# Side-chain changes in a minibinder against an Actinomycetota nucleotidyltransferase

The surface covered by this binder is mostly loop, with a nearby strand and helix at its edge. It belongs to a nucleotidyltransferase from Actinomycetota, and the sequence used may be a single domain of that protein. All structures and binding outcomes described here are computed, and none comes from an assay.

Target sequence: MIELDLPRLLAALHAGGVDYVVIGGIAAVFHGSPFPTEDLDITPEADQDNLERLAGALRGLNARIRTEGVPEGVPLPCDGASLAAAETWNLVTDAGDVDLSLRPSGTAGYPDLLRAAVATDLYDSPVLIASLGDVIRSKQAANRPKDQRILPTLRELLAQRPPPRPR

Starting sequence of the 86-residue minibinder: NRLRRELSRKFAEKLAEAWEEGKLTSKEYVKALQMFQEFIKSLTDDEVEELLDNFDDFFRDFLRDLREEMRERDDDERRRRRRRRQ

Predicted complex (target, then binder):
């Protein structure tokens, strides 16, 4: 519906002081995937204070729950306790679609992803990007049809890369 | 599938209305959305149409089942804390 405004999303999360790792399709594109993506997938730190900061950023973006048949979305109970109540959230915002996964398939969540995450700047926002190995690990475990289409390419990218440099 | 989208829309709107009116806690509201997303995957097209035709009864029954499931989960946690090993 609303095109992804990645600079706006990242700036809002940064301004809110949210601790998170970018995962999924954006992380794959960062690592060289040729497959386009239309939403932002993130794994926030599950700490209650961090989820409340995330809720603040999401309120500023008018986040709503993405629901089939209701393109504008339905109301989100947008507070840290409510965000902790589910492992995944599919959201629509004024800046595009955002998916939250507290523990992406095959991972133990933020602390697991953080160990190999790549620190970088995207659109002048400092962000952590999940490693290519972790993107593959998560997509293998999820094993959805769209994951099956891109996994061979991601594995080829991984096989050609030197180990990531420490920060 | 147009009928599945219509059932989903009707359910989500009714649920949000109940939450906004204070008839559901936020925890119940979120759990109901999750349960419905899984529930609808198990339905045939004919079942979707039947639920649409009988939506008010379906919705009332769904909320009753939701609250029973949430109550049973709380009871199970209490029983596990009492430790049944001896």
């Amino acid at each position: 519906m609303i095109e992804l405004d990645l600079p706006r999303l990242l700036a809002a999360l940064h301004a809110g002081g949210v601790d998170y790792v970018v995962i999924g399709g954006i992380a794959a594109v960062f690592h060289g995937s040729p497959f386009p993506t239309e939403d932002l997938d993130i794994t926030p730190e599950a700490d209650q204070d961090n989820l409340e900061r995330l809720a603040g950023a999401l309120r500023g973006l008018n986040a709503r729950i993405r629901t089939e048949g209701v393109p504008e979305g339905v109301p989100l109970p947008c507070d840290g306790a409510s965000l902790a109540a589910a492992e995944t959230w599919n959201l629509v915002t004024d800046a595009g679609d955002v998916d939250l996964s507290l523990r992406p398939s095959g991972t133990a969540g933020y602390p697991d992803l953080l160990r190999a995450a790549v620190a970088t700047d995207l659109y002048d926002s400092p962000v952590l990007i999940a490693s290519l190995g972790d993107v593959i690990r998560s997509k293998q475990a999820a094993n959805r049809p769209k994951d099956q289409r891109i996994l061979p390419t991601l594995r080829e990218l991984l096989a050609q890369r030197p180990p990531p440099r420490p920060r | 599938n147009r009928l599945r989208r219509e059932l989903s829309r009707k359910f989500a709107e009714k649920l949000a209305e109940a939450w906004e009116e204070g008839k559901l806690t936020s925890k119940e509201y979120v759990k109901a959305l999750q349960m419905f997303q899984e529930f609808i995957k198990s339905l045939t097209d004919d079942e979707v149409e039947e639920l649409l035709d009988n939506f008010d009864d379906f919705f009332r029954d769904f909320l009753r089942d939701l609250r029973e499931e949430m109550r049973e989960r709380d009871d199970d946690e209490r029983r596990r804390r009492r430790r049944r090993r001896q």

At the outset, binder helix 1 lies along target Val70 and Pro75 and reaches Pro77, while helix 2 meets Ile65, Pro75, Pro77 and Trp89. Each candidate is made from, and compared with, the best design so far, called the parent sequence. All changes are in the binder.

## Asn1→Lys

With Asn1→Lys in place, the target is predicted to be engaged about as well as by the parent sequence. Neither side chain at this loop position makes a lasting contact with the target, so the added charge has no evident partner. Asn1 stays.

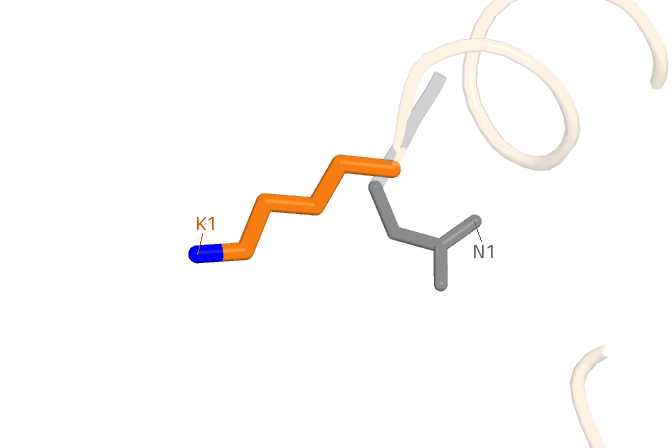
Asn1→Lys, with the old binder laid onto the new pose, shows the old side chain in gray and the new in orange, while target residues, blue in the close-ups, are too distant to draw. Here and below, any dashes link polar atoms that lie close in one sampled model; the text follows the consensus of the predictions, so the two can differ.

## Arg5→Tyr and Glu13→Ser

The predicted effect of Arg5→Tyr with Glu13→Ser is probably negligible. In helix 1, Arg5 only grazes target Gly69, whereas the tyrosine rests against Glu68. Glu13 has no stable contact, and the serine just brushes Val70. These modest additions bring no net advantage, and neither change is kept.

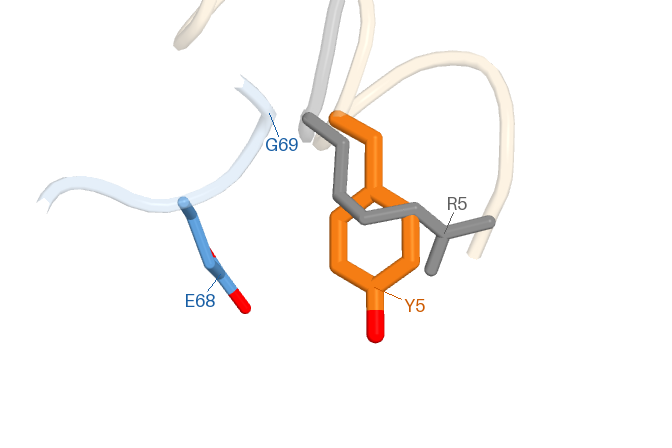
Arg5→Tyr is shown with target Glu68 and Gly69.

## Arg9→Lys

For the Arg9→Lys candidate, binding is expected to be on par with that of the parent sequence. Arg9, in helix 1, lies against target Val70; lysine does the same and also meets Gly69. Both have a long aliphatic stem ending in a positive charge, which may make them interchangeable here. Arg9 remains.

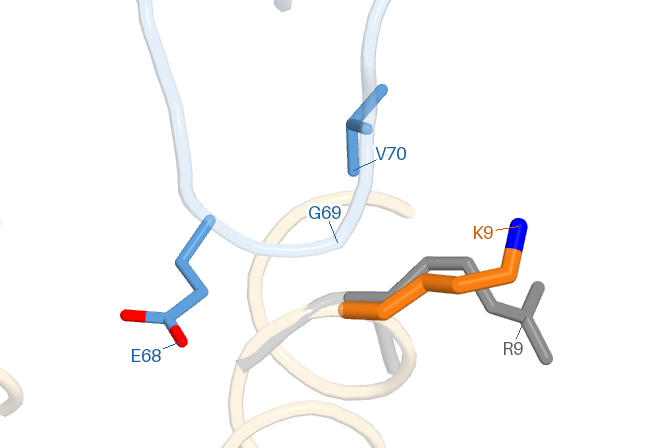
Arg9→Lys is shown with target Glu68, Gly69 and Val70.

## Tyr29→Arg and Leu33→Lys

If tested, Tyr29→Arg with Leu33→Lys is predicted to come out far behind the parent sequence. In helix 2, Tyr29 hydrogen-bonds to the backbone of target Pro75 and leans on Pro77, while Leu33 covers Ile65. The candidate cannot be placed on the target with confidence. Two charges facing a nonpolar patch are a plausible cause, although their shares cannot be separated. Both changes are discarded.

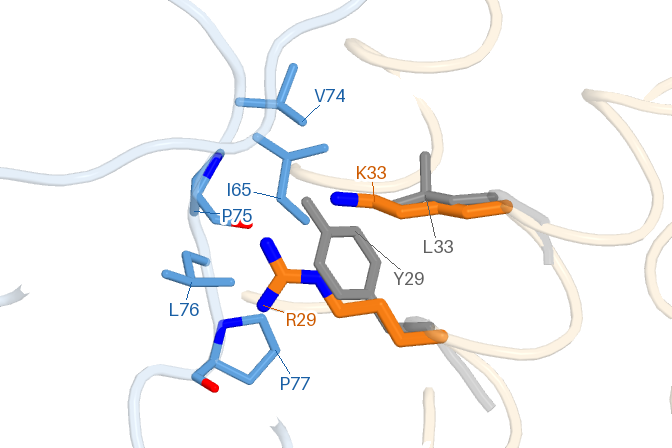
Tyr29→Arg and Leu33→Lys, laid onto the earlier design's pose, are shown with target Ile65, Val74, Pro75, Leu76 and Pro77.

## Ala12→Phe

The computed reading of Ala12→Phe is probably no real difference in affinity. Ala12, in helix 1, only skims target Thr67, Val70 and Val74, and the phenyl ring makes fuller contact with them. There is evidently room for a ring, but the contacts do not explain why filling it earns nothing. Ala12 is retained.

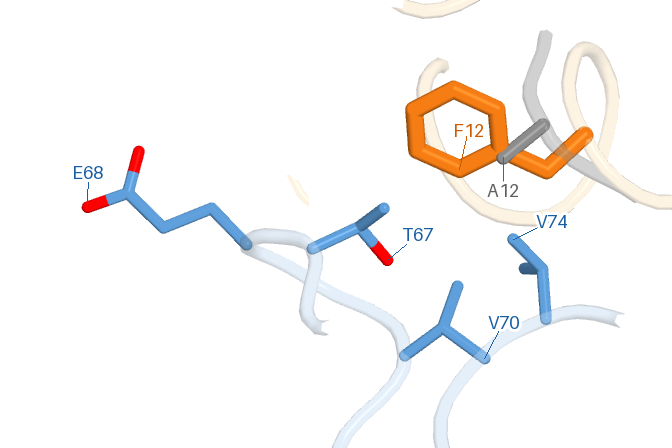
Ala12→Phe is shown with target Thr67, Glu68, Val70 and Val74.

## Ser8→Lys and Glu20→Trp

Relative to the parent sequence, Ser8→Lys with Glu20→Trp is predicted to disfavor complex formation. Both positions are in helix 1. Lys8 turns a glancing contact with target Glu68 into a salt bridge, while Trp20 loses the faint contact that Glu20 has with Pro75. Exposed salt bridges often contribute little because water competes for both charges, but either change could be responsible for the decline. Neither is adopted.

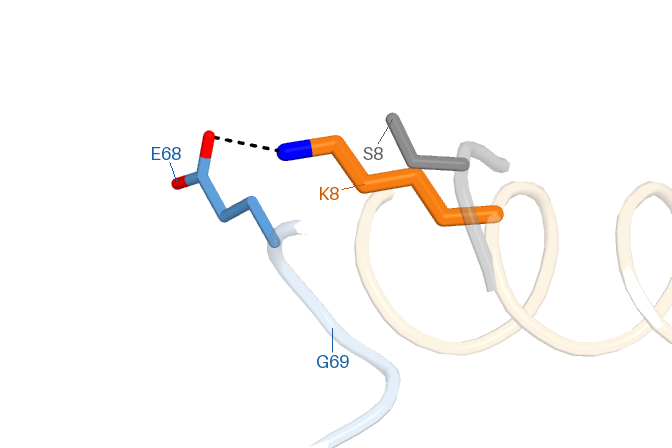
Ser8→Lys is shown with target Glu68 and Gly69.

## Trp19→Tyr

With Trp19→Tyr in place, the target is predicted to be engaged better than by the parent sequence. Both aromatic side chains extend from helix 1 to target Pro75 and Pro77, a suitable pairing because proline rings sit well against aromatic faces. With tyrosine, binder Glu20 also settles against Pro75, suggesting that the smaller ring allows a closer fit. This candidate becomes the parent sequence.

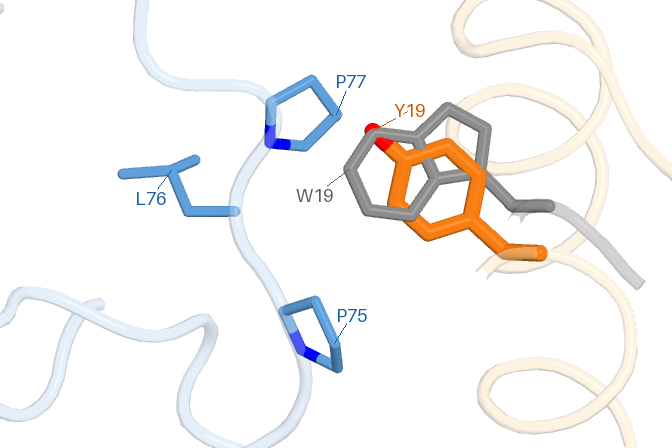
Trp19→Tyr is shown with target Pro75, Leu76 and Pro77.

## Arg5→Lys and Glu13→Leu

The predicted effect of Arg5→Lys with Glu13→Leu is a probable improvement. Arg5 only brushes target Glu68 and Gly69, whereas Lys5 lies against Glu68. Leu13 gives a previously unengaged position a hydrophobic contact with Val70. Covering that valine is chemically reasonable and is more than the earlier serine achieves, but the gain can only be assigned to the pair. Both changes are carried forward.

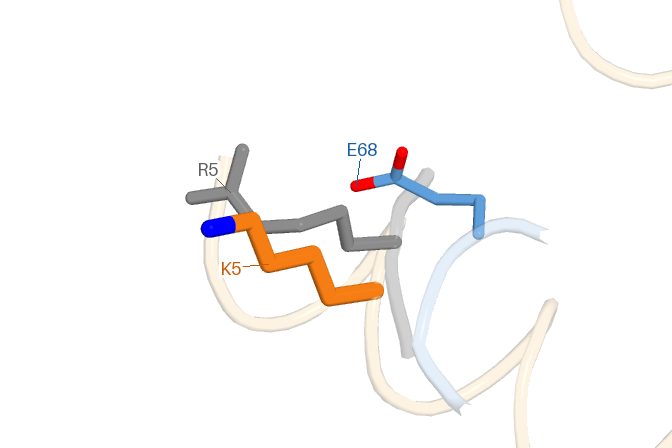
Arg5→Lys is shown with target Glu68.

## Tyr19→Met

For the Tyr19→Met candidate, binding is expected to be weaker than that of the parent sequence. Methionine keeps only marginal contact with target Pro75 and Pro77. The contacts of binder Ala16 with Val74 and binder Glu20 with Pro75 also disappear. A flexible chain appears to be a poor substitute for the flat face of tyrosine or tryptophan. Tyr19 stays.

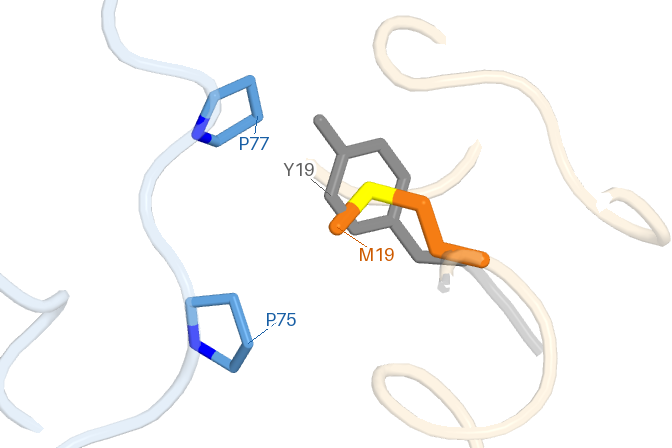
Tyr19→Met is shown with target Pro75 and Pro77.

## Tyr29→Ala

If tested, Tyr29→Ala is predicted to finish far behind the parent sequence. Alanine removes both the ring that lies against target Pro75 and Pro77 and the hydroxyl available to the Pro75 backbone, and no reliable binding pose emerges. Unlike the earlier paired change, this one shows that losing Tyr29 alone is enough to unsettle the modelled complex. It is not kept.

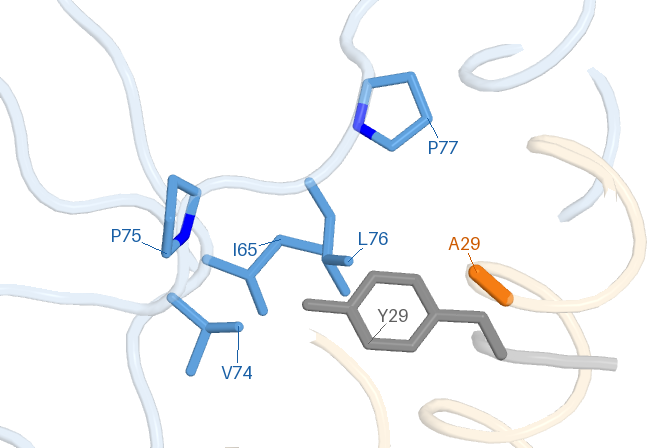
Tyr29→Ala is shown with target Ile65, Val74, Pro75, Leu76 and Pro77.

## Tyr19→Ile

The computed reading of Tyr19→Ile is probably a large loss in affinity. Isoleucine no longer meets target Pro75 and scarcely reaches Pro77, and binder Ala16 loses Val74. Its short, branched side chain presumably spans the two prolines even less well than methionine. Hydrophobicity alone thus seems insufficient, and Tyr19 is retained.

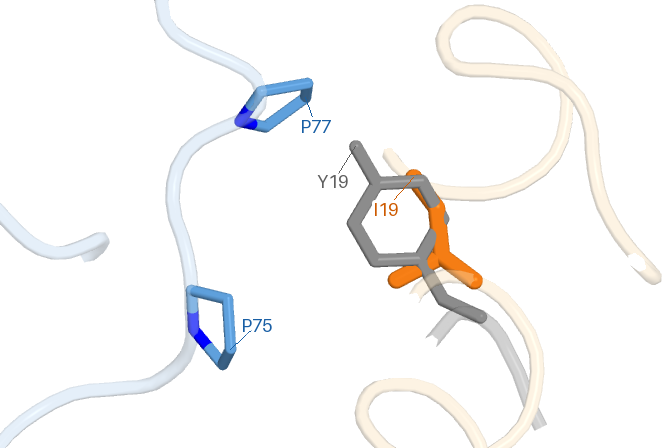
Tyr19→Ile is shown with target Pro75 and Pro77.

## Tyr29→Phe

Relative to the parent sequence, Tyr29→Phe is predicted to strongly disfavor complex formation. The ring still touches target Pro77 and now meets Ile65, but both the hydrogen bond and the packing with Pro75 are gone. Since only the hydroxyl is removed, that group likely anchors the ring to the loop. Proline has no backbone NH, so the presumed partner is its carbonyl oxygen. Tyr29 remains.

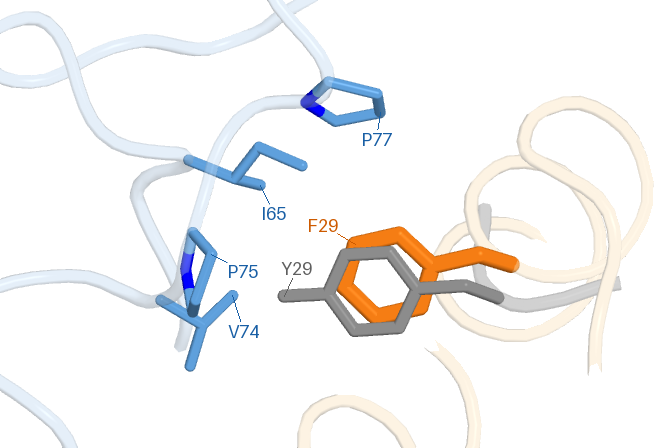
Tyr29→Phe is shown with target Ile65, Val74, Pro75 and Pro77.

## Val30→Leu

With Val30→Leu in place, the target is predicted to be engaged about as well as by the parent sequence. Either side chain reaches from helix 2 to target Pro77 and Trp89, although with leucine, binder Leu33 loses Ile65. This nonpolar site appears to accept a slightly larger aliphatic group without rewarding it. Val30 stays.

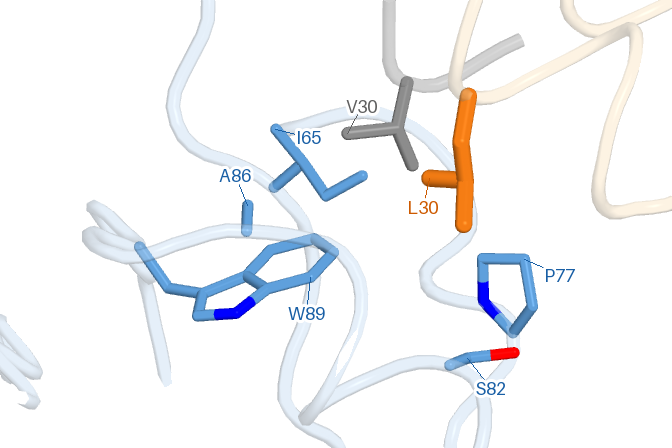
Val30→Leu is shown with target Ile65, Pro77, Ser82, Ala86 and Trp89.

## Ser26→Phe

The predicted effect of Ser26→Phe is probably a severe impairment. Ser26, in helix 2, sits against target Pro77, and phenylalanine extends further to Ser82, Ala85 and Trp89. However, binder Tyr19 loses Pro75, and binder Tyr29 and Val30 both lose Pro77. The bulky ring seems to wedge its neighbors away from the prolines, trading central contacts for peripheral ones. The change is discarded.

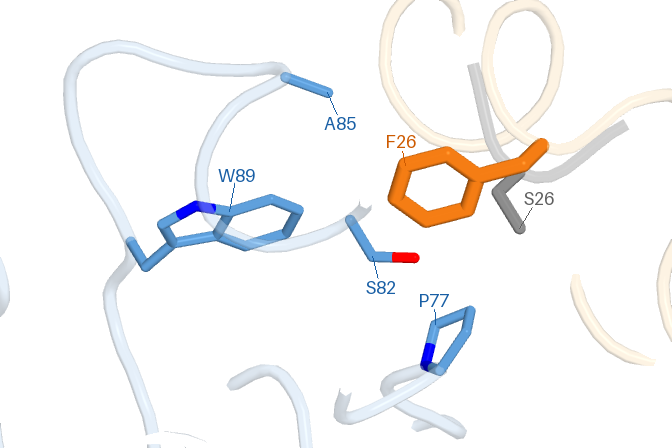
Ser26→Phe is shown with target Pro77, Ser82, Ala85 and Trp89.

## Ala16→Gly

For the Ala16→Gly candidate, binding is expected to be weaker than that of the parent sequence. The alanine methyl fits against target Val74 and Pro75, while glycine keeps only a trace of the Pro75 contact. Binder Ser8, Val30 and Leu33 also lose Glu68, Pro77 and Ile65, respectively. The missing methyl and glycine's low helix propensity may both loosen the fit along helix 1. Ala16 is retained.

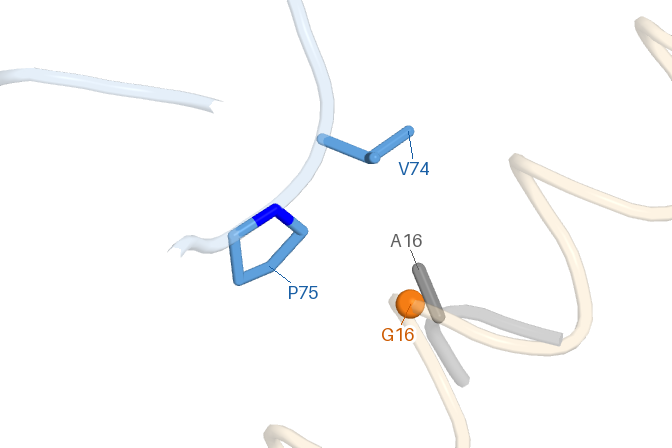
Ala16→Gly is shown with target Val74 and Pro75.

## Arg9→Ile

If tested, Arg9→Ile is predicted to fall far behind the parent sequence. Isoleucine keeps the contact with target Gly69 but gives up Val70, and binder Ser8 and Leu33 lose Glu68 and Ile65. Given that lysine is tolerated, the position seems to need a long, flexible side chain. Positive charge near the acidic Glu68 may also matter, and these candidates do not separate the two explanations. Arg9 stays.

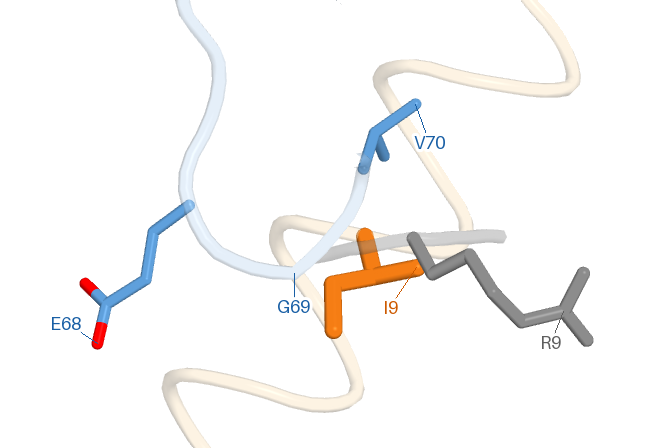
Arg9→Ile is shown with target Glu68, Gly69 and Val70.

## Ser8→Asn

The computed reading of Ser8→Asn is probably a gain in affinity. Ser8 simply rests against target Glu68, whereas asparagine hydrogen-bonds to Thr67 and to the Glu68 backbone. Its short amide can both donate and accept hydrogen bonds, which likely suits the exposed polar groups of this loop. Binder Leu33 again loses Ile65, suggesting that this contact is dispensable. The change is carried forward.

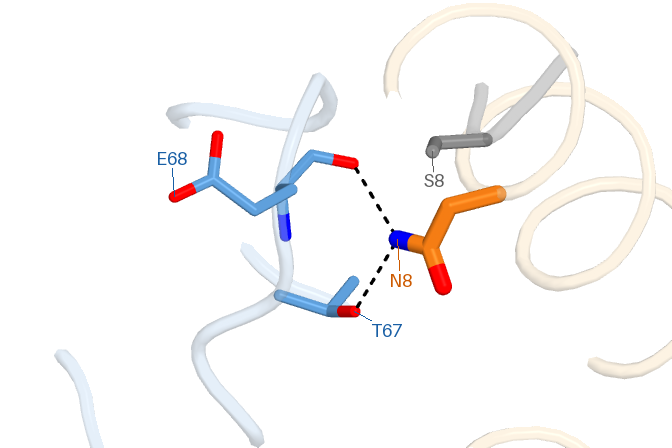
Ser8→Asn is shown with target Thr67 and Glu68.

## The resulting design

The best design overall combines Arg5→Lys, Ser8→Asn, Glu13→Leu and Trp19→Tyr. It is predicted to bind far better than the starting design, and its interface is modelled with confidence.

Final sequence: NRLRKELNRKFALKLAEAYEEGKLTSKEYVKALQMFQEFIKSLTDDEVEELLDNFDDFFRDFLRDLREEMRERDDDERRRRRRRRQ

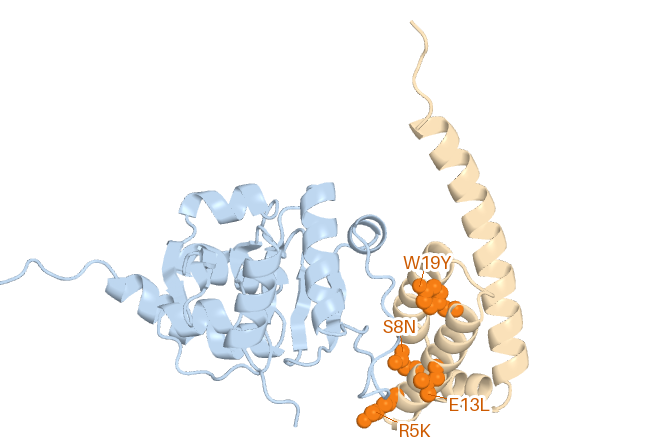
The whole final complex is shown with the target in pale blue, the binder in pale orange and the side chains that differ from the start as orange spheres.

## What the target asks of a binder

The predictions favor a close fit around target Pro75 and Pro77. Binder position 29 calls for tyrosine, with its ring against the prolines and its hydrogen bond to the Pro75 backbone. Position 19 calls for an aromatic ring, preferably tyrosine. Around these, the favored residues are alanine at 16, a small side chain such as serine at 26, and valine or leucine at 30, facing Pro77 and Trp89.

Along target Thr67 to Val70, the predictions favor asparagine at binder position 8 for hydrogen bonding and a long, basic side chain at 9. Lys5 and Leu13, which meet Glu68 and Val70, are supported as a pair.

They argue against removing the Tyr29 hydroxyl, replacing the ring at 19 with methionine or isoleucine, and placing bulk at 26, glycine at 16 or isoleucine at 9. Extra contact is not sufficient in itself: phenylalanine at 12 brings no predicted benefit, and phenylalanine at 26 gains its contacts at the expense of those around the prolines.